The starting design was a 68-residue minibinder that laid its first helix across a largely hydrophobic sheet on its target, arginine succinyltransferase from Gammaproteobacteria, and paired its first strand with the edge of that sheet. All structures and binding outcomes here were computed, and none comes from an experiment.

Target sequence: MRAIRKSRLVEVAEGQPAQGDFPACLVANENYHHFRVVLARTDPATERLILTAAQLDALKCHAGDRVRLVRLCAEEKTA

Starting binder sequence: SSIMDKLLDVAKKFVEEVIKENGEEPPTFIEVTPSDDIDDDGDELYTFRFHLANGSTISFEARIPADE

Computed backbone of the complex, before any changes:
Amino acid sequence: MRAIRKSRLVEVAEGQPAQGDFPACLVANENYHHFRVVLARTDPATERLILTAAQLDALKCHAGDRVRLVRLCAEEKTA
Amino acid sequence: SSIMDKLLDVAKKFVEEVIKENGEEPPTFIEVTPSDDIDDDGDELYTFRFHLANGSTISFEARIPADE
Repeated sequence: MRAIRKSRLVEVAEGQPAQGDFPACLVANENYHHFRVVLARTDPATERLILTAAQLDALKCHAGDRVRLVRLCAEEKTA
Repeated sequence: SSIMDKLLDVAKKFVEEVIKENGEEPPTFIEVTPSDDIDDDGDELYTFRFHLANGSTISFEARIPADE
């Protein structure tokens, strides 16, 4: 069994995310009046989160902003 | 802030539930806005809008305890 990891703040950059078998993560802005979350497949330990222009627009964020990143744990479970 | 963690936790739990029920169709975008209406108990109400990959949208209100 694995404990649920807490969210952490990461700086975001605009680009095309690397291809690969990355886990699904939720990415949230820091605006509680307009709290927005997108799904992104990325390395949960990344120091700089690469998001597409569409994802940044959905979050109402720009490159250089900080966002919260949390990994979805329920997706992967072995018997 | 603890409120942001609570909002994200609600969203995370719902996405995890959707993945289990819909298989590989998680929401791509989630929008959370405070409701204009406040619960009589003083808890903050937030409207969660989940945009699913198939184009559907699911909305619900969640009461978020303000006091921790």

On the binder's helix, Met4 and Leu7 met target Phe35, Leu8 sat among target Leu26, Ala28, Phe35, Val37 and Val70, and Asp5 made polar contacts with target Ser7 and Arg68. On its strand, Thr28, Ile30 and Val32 formed backbone hydrogen bonds with target Leu39, Val37 and Phe35, respectively. Below, residues belong to the binder unless marked as the target's.

Round 1 tried Met4Phe + Thr28Leu + Ser59Thr. Met4 lay against target Glu30, Tyr32 and Phe35, Thr28 paired with target Leu39, and Ser59 was outside the interface. The predicted outcome was a gain of affinity, making this the current lead. Phe4 kept methionine's partners and added target Arg68, while Leu28 lost the backbone bond. An aromatic ring plausibly suits this aromatic patch, though its contribution was not isolated.

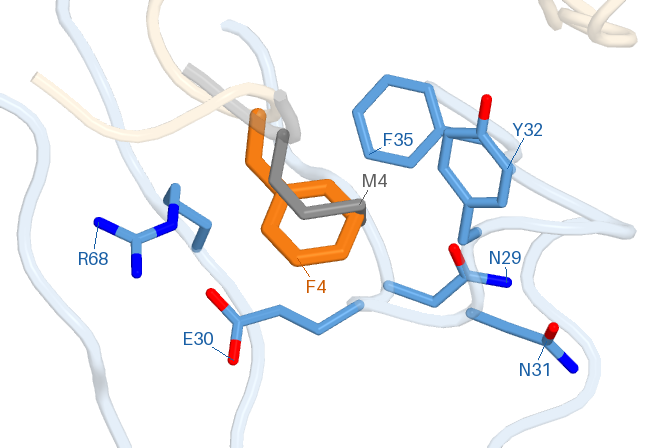
Met4Phe beside target Glu30, Tyr32, Phe35 and Arg68, with the old side chain gray, the new one orange and target residues blue. Dashes in these pictures mark polar contacts in a single prediction; the description keeps to bonds found in a majority of the models.

Round 2 made Tyr46His in the second strand, where tyrosine packed against and hydrogen-bonded to target Tyr32. Set against the current lead, the variant had superior predicted binding and replaced it. Histidine kept both interactions, and Leu7 now reached target Tyr32 too. The smaller ring may have let its neighbors settle closer.

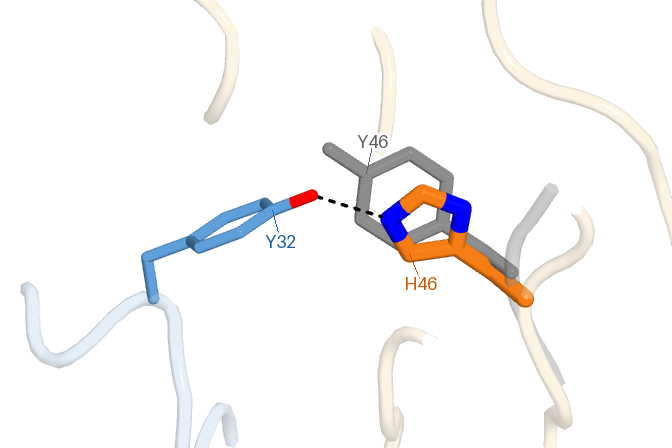
Tyr46His beside target Tyr32.

Round 3 examined Ser2Asn + Ala11Val + Ile19Leu + Glu31Asp. Ser2 grazed target Arg68, Ala11 and Ile19 had no lasting contacts, and Glu31 formed a salt bridge with target Arg36. Predicted binding was greatly diminished, and the variant was dropped. It could not be placed reliably on the target, so no contacts explain the loss.

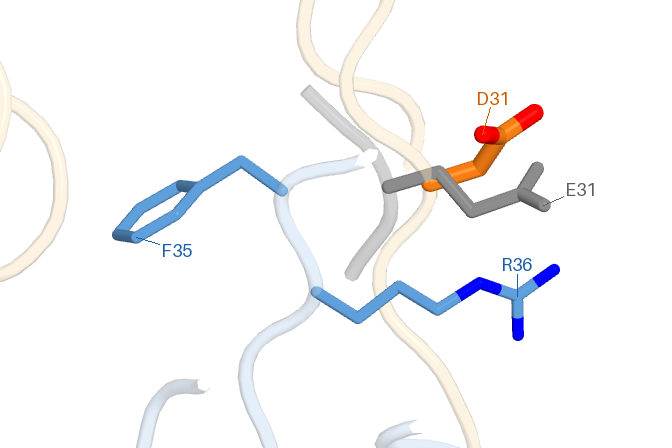
Glu31Asp, laid onto the earlier design's pose, near target Phe35 and Arg36.

Round 4 combined Leu7Ala + Phe29Ile + Pro34Tyr + His46Trp. Leu7, Pro34 and His46 all touched target Tyr32, and Phe29 rested on target Ala58. Computed binding went down sharply. Ile29 and Tyr34 kept their partners, but Ala7 and Trp46 touched only target Phe35. Disrupted packing around target Tyr32 is a likely cause.

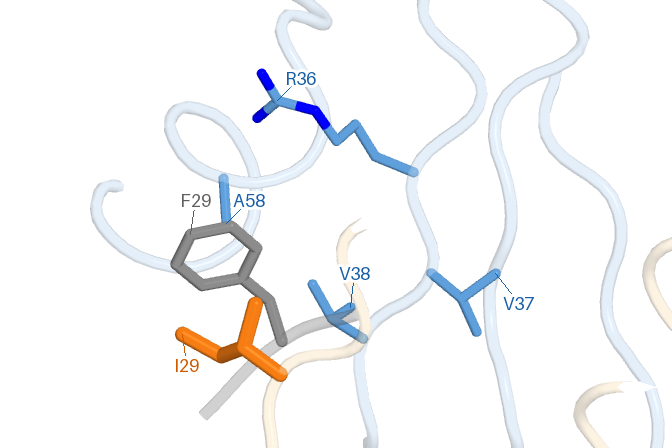
Phe29Ile near target Arg36, Val37, Val38 and Ala58.

Round 5 tried Phe4Tyr + Ala11Val + Lys12Arg + Phe14Leu, all on the helix. Phe4 occupied the aromatic patch, Lys12 lay against target Arg5 and Leu72, and the other two had no steady partners. The prediction was essentially no change in affinity, so the lead stood. Tyr4 hydrogen-bonded to the backbone of target Glu30 and Tyr32, and Val11 reached target Leu26 and Val37. Arg12 still held a positive charge near target Arg5. Extra contacts alone need not improve a design.

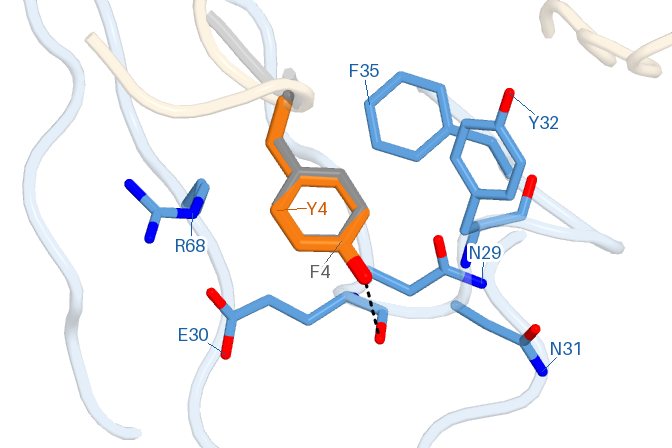
Phe4Tyr among target Glu30, Tyr32, Phe35 and Arg68.

Round 6 introduced Lys12Met + Val15Lys + Ile30Tyr. Lys12 sat by target Arg5, Val15 covered target Leu39 and Leu72, and Ile30 paired with target Val37. Compared with the current lead, modelled binding was far inferior. Met12 found hydrophobic partners and Tyr30 kept the backbone bond, but Lys15 lost target Leu39. A charge on this greasy surface, or a bulky ring at position 30, may have been costly.

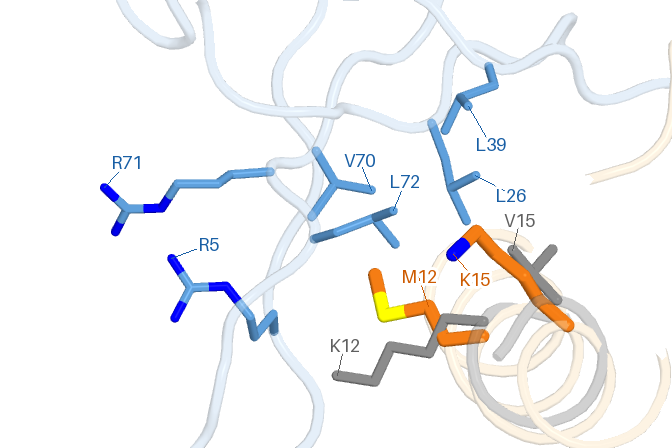
Lys12Met and Val15Lys near target Arg5, Leu26, Leu39, Val70 and Leu72.

Round 7 examined Lys12Met alone, removing the positive charge beside target Arg5. Predicted binding was largely unaffected, and the lead stayed. Methionine added packing with target Leu26 and Val70, while Glu31 lost its salt bridge. This suggests that the previous round's loss involved Val15Lys, Ile30Tyr or both.

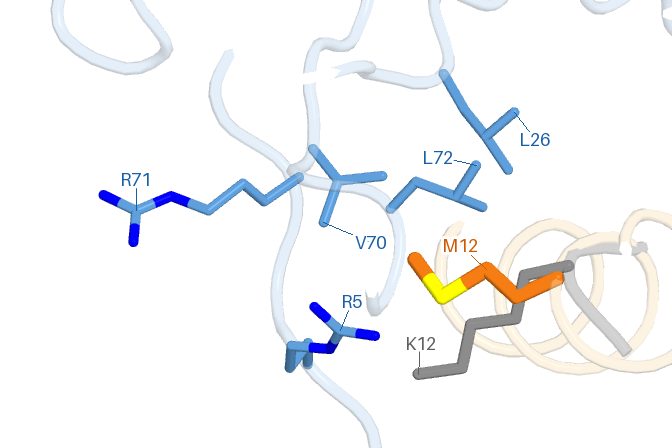
Lys12Met among target Arg5, Leu26, Val70 and Leu72.

Round 8 combined Phe4Lys + Leu7Ile + Lys12Ala. Phe4 and Leu7 shared target Tyr32 and Phe35, and Lys12 touched target Arg5 and Leu72. Computed binding went down. Ile7 kept its partners, while Ala12 lost target Leu72. Lys4 formed a salt bridge with target Glu30, but left target Tyr32 and sat near the like charge of target Arg68, probably a poor trade for aromatic packing.

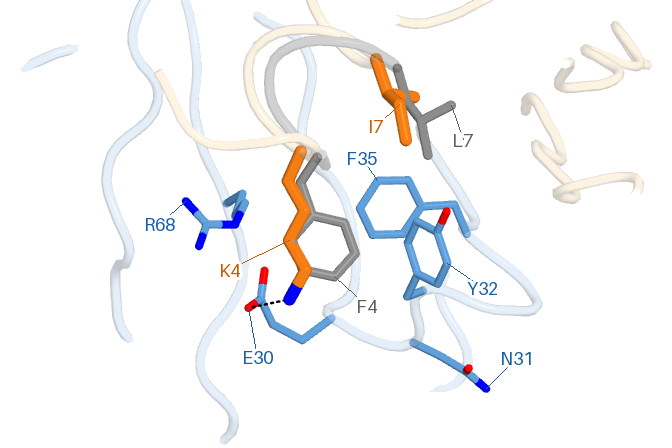
Phe4Lys and Leu7Ile near target Glu30, Tyr32, Phe35 and Arg68.

Round 9 tried Ala11Val + Lys12Met + Glu24Gly. Of the old residues, only Lys12 steadily touched the target, at its Arg5 and Leu72. A gain of affinity was predicted, and all three were carried forward. Val11 packed against target Leu26 and Val37, and Met12 spread over target Arg5, Leu26, Val70 and Leu72. Lys12Met had been neutral alone, and earlier Val11 variants had brought no gain, so the two may work together. An effect of Gly24, in a loop outside the interface, cannot be excluded.

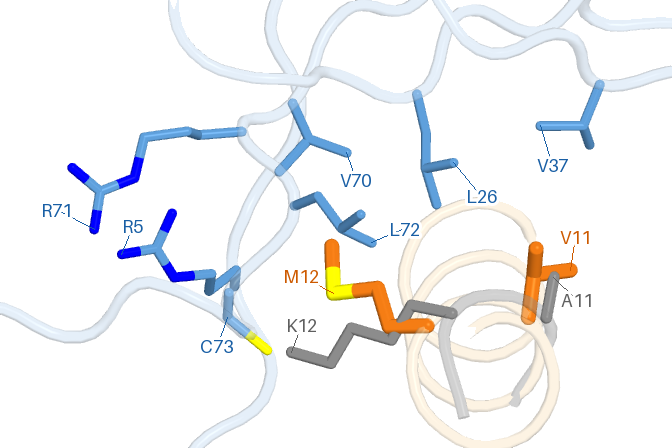
Lys12Met and Ala11Val near target Arg5, Leu26, Val37, Val70 and Leu72.

Round 10 introduced Phe4Leu + Leu8Lys + Pro27Met + Ile30Leu. Phe4 held the aromatic patch, Leu8 the middle of the target's sheet, Pro27 target Leu39, and Ile30 target Val37. Against the current lead, predicted binding was far inferior. Met27 and Leu30 kept their contacts, but the binder shifted: Lys8 only brushed target Val70, and Leu4 moved onto target Leu26 and Ala28. Burying a charge is expensive, which probably drove lysine out of the site.

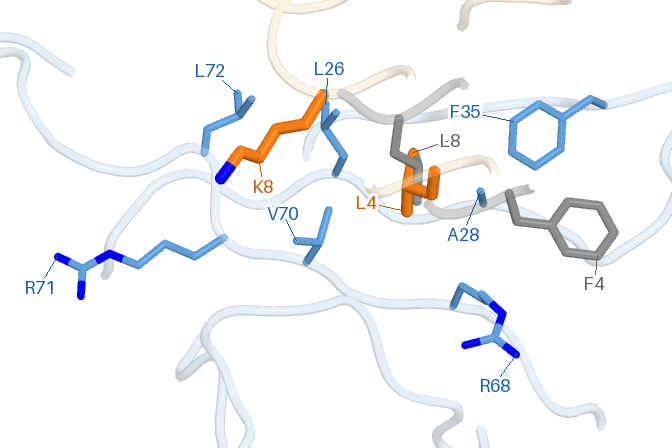
Phe4Leu and Leu8Lys near target Leu26, Ala28, Phe35, Arg68 and Val70.

Round 11 examined Phe4Tyr + Asp5Ser + Glu31Val. Phe4 sat in its patch, Asp5 touched target Lys6 and hydrogen-bonded to the side chain and backbone of target Ser7, and Glu31 by now only grazed target Phe35 and Arg36. Modelled binding was diminished. Val31 packed against target Arg36, Tyr4 lost target Arg68, and Ser5 kept only the side-chain bond. Since Tyr4 had been tolerated before, weaker anchoring at position 5 is a reasonable suspect.

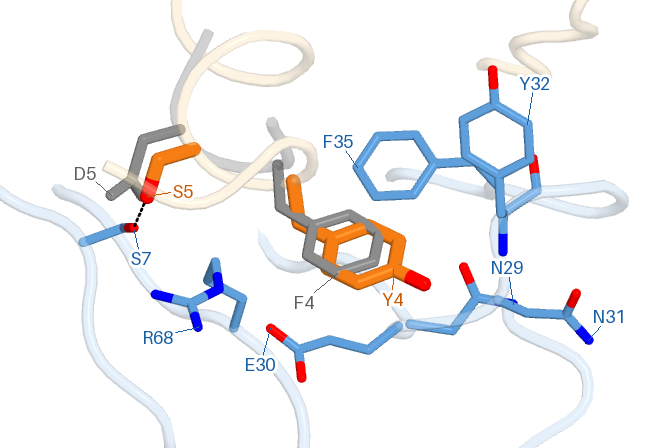
Phe4Tyr and Asp5Ser near target Ser7, Glu30, Tyr32, Phe35 and Arg68.

Round 12 made Glu31Lys, reversing a charge that lightly touched target Arg36. Predicted binding stayed about level, and the substitution was not kept. Lys31 lay against that arginine despite their like charges, suggesting that an acid was dispensable here.

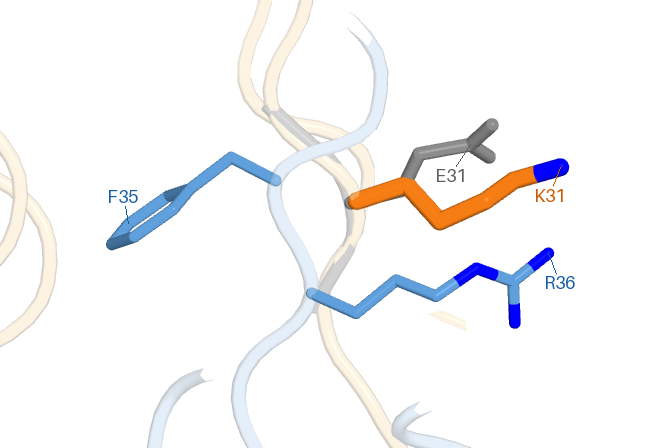
Glu31Lys beside target Phe35 and Arg36.

Round 13 tried Phe4Tyr + Asp9Glu + Met12Ala + Asp43Tyr. Phe4 filled its patch, Asp9 touched target Ile4, Met12 covered target Leu26, Val70 and Leu72, and Asp43 had no steady partner. No real change in affinity was predicted, and the lead remained. Tyr4 again bonded to the target's backbone, Glu9 met target Arg5, and Ala12 made only glancing contact. Either methionine's packing mattered little or the other substitutions compensated.

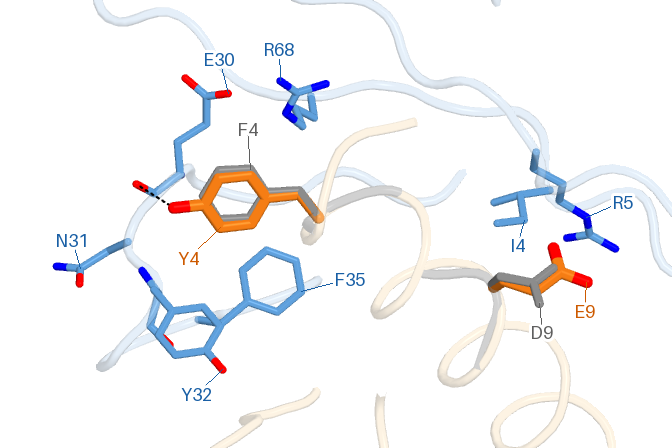
Phe4Tyr and Asp9Glu near target Ile4, Arg5, Glu30, Tyr32 and Phe35.

Round 14 introduced Leu7Lys + Leu8Thr + Glu44Asp. Leu7 packed against target Tyr32 and Phe35, Leu8 sat on the sheet, and Glu44 hydrogen-bonded to target Tyr32. Computed binding was inferior to the current lead's. Lys7 bonded to the backbone of target Tyr32, but Asp44 and His46 lost that residue, and Thr8 retained only target Phe35. Reduced hydrophobic cover probably contributed.

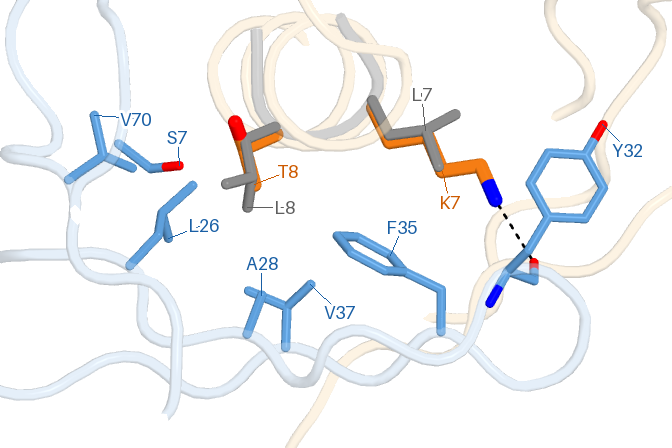
Leu8Thr and Leu7Lys near target Leu26, Ala28, Tyr32, Phe35 and Val37.

Round 15 examined Ser2Asn + Glu31Lys + Glu44Arg + Ala62Val. Ser2 grazed target Arg68, Glu31 grazed target Arg36, Glu44 bonded to target Tyr32, and Ala62 lay outside the interface in the third strand. Predicted binding was enhanced, and the variant became the current lead. Lys31 packed against target Arg36, Asn2 and Arg44 made only faint contact, and Val62 had no steady partner. With Glu31Lys neutral alone, the contacts do not explain the gain.

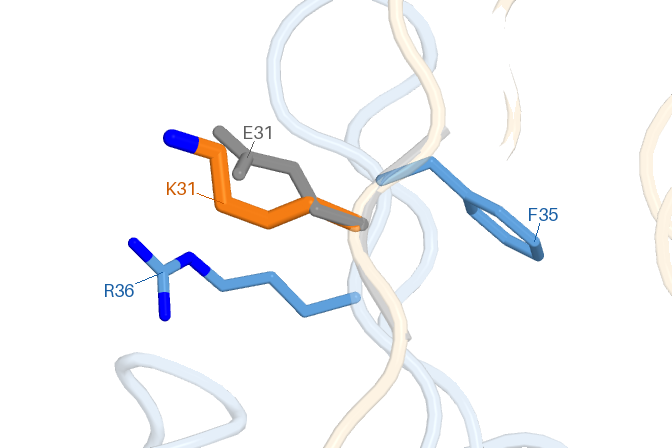
Glu31Lys with target Phe35 and Arg36.

Round 16 combined Phe4Ile + Asp5Phe + His46Val. Phe4 and His46 both touched target Tyr32, and Asp5 held target Ser7. Modelled binding fell steeply. Ile4 kept only target Phe35, Phe5 traded the hydrogen bonds for packing against target Arg68, and Val46 lost contact. Although Arg44 now bonded to target Tyr32, this apparently could not offset loosening several anchors at once.

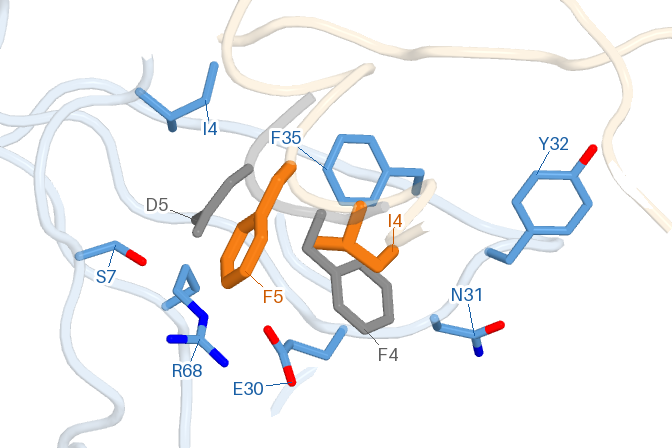
Phe4Ile and Asp5Phe near target Ser7, Glu30, Tyr32, Phe35 and Arg68.

Round 17 tried Asp5Lys alone, replacing the acid that met target Lys6 and Ser7. The predicted outcome was a loss of affinity. Lys5 gave up the hydrogen bonds and lay against target Arg68, which Phe4 no longer touched. Both the missing bonds and charge repulsion probably contributed.

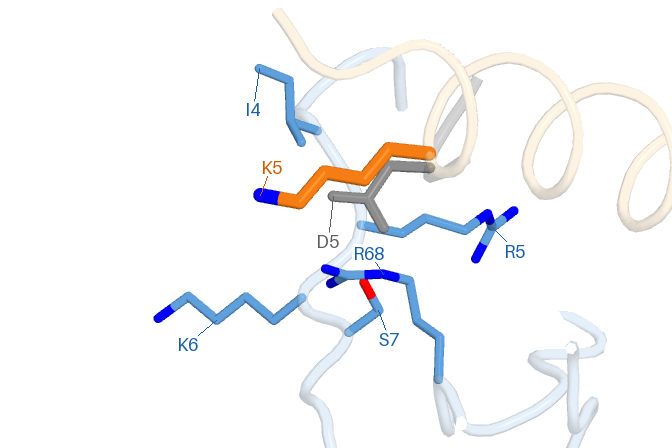
Asp5Lys near target Lys6, Ser7 and Arg68.

The best design was therefore the lead from round 15, predicted to bind far better than the start. It carried Ser2Asn + Met4Phe + Ala11Val + Lys12Met + Glu24Gly + Thr28Leu + Glu31Lys + Glu44Arg + Tyr46His + Ser59Thr + Ala62Val.

Final binder sequence: SNIFDKLLDVVMKFVEEVIKENGGEPPLFIKVTPSDDIDDDGDRLHTFRFHLANGSTITFEVRIPADE

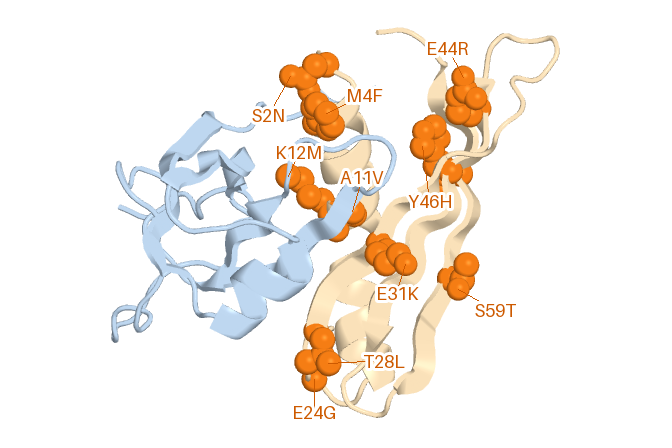
The whole final complex, with the target pale blue, the binder pale orange and side chains that differ from the start as orange spheres.

For this target, the predictions favor a hydrophobic helix face centered on Leu8 and extended by Val11, Met12 and Val15, with position 12 fairly forgiving. They favor enclosing target Tyr32 with an aromatic ring at position 4, Leu7, Pro34 and a compact, hydrogen-bonding His46. Asp5 supplies a polar anchor at target Ser7, while Ile30 and Val32 pair with the target's strand, and position 31 between them accepts either charge. The changes to avoid are lysine at position 5 and, judging from combined substitutions, charged or small polar residues at positions 4, 7, 8 and 15, along with anything that strips packing from target Tyr32.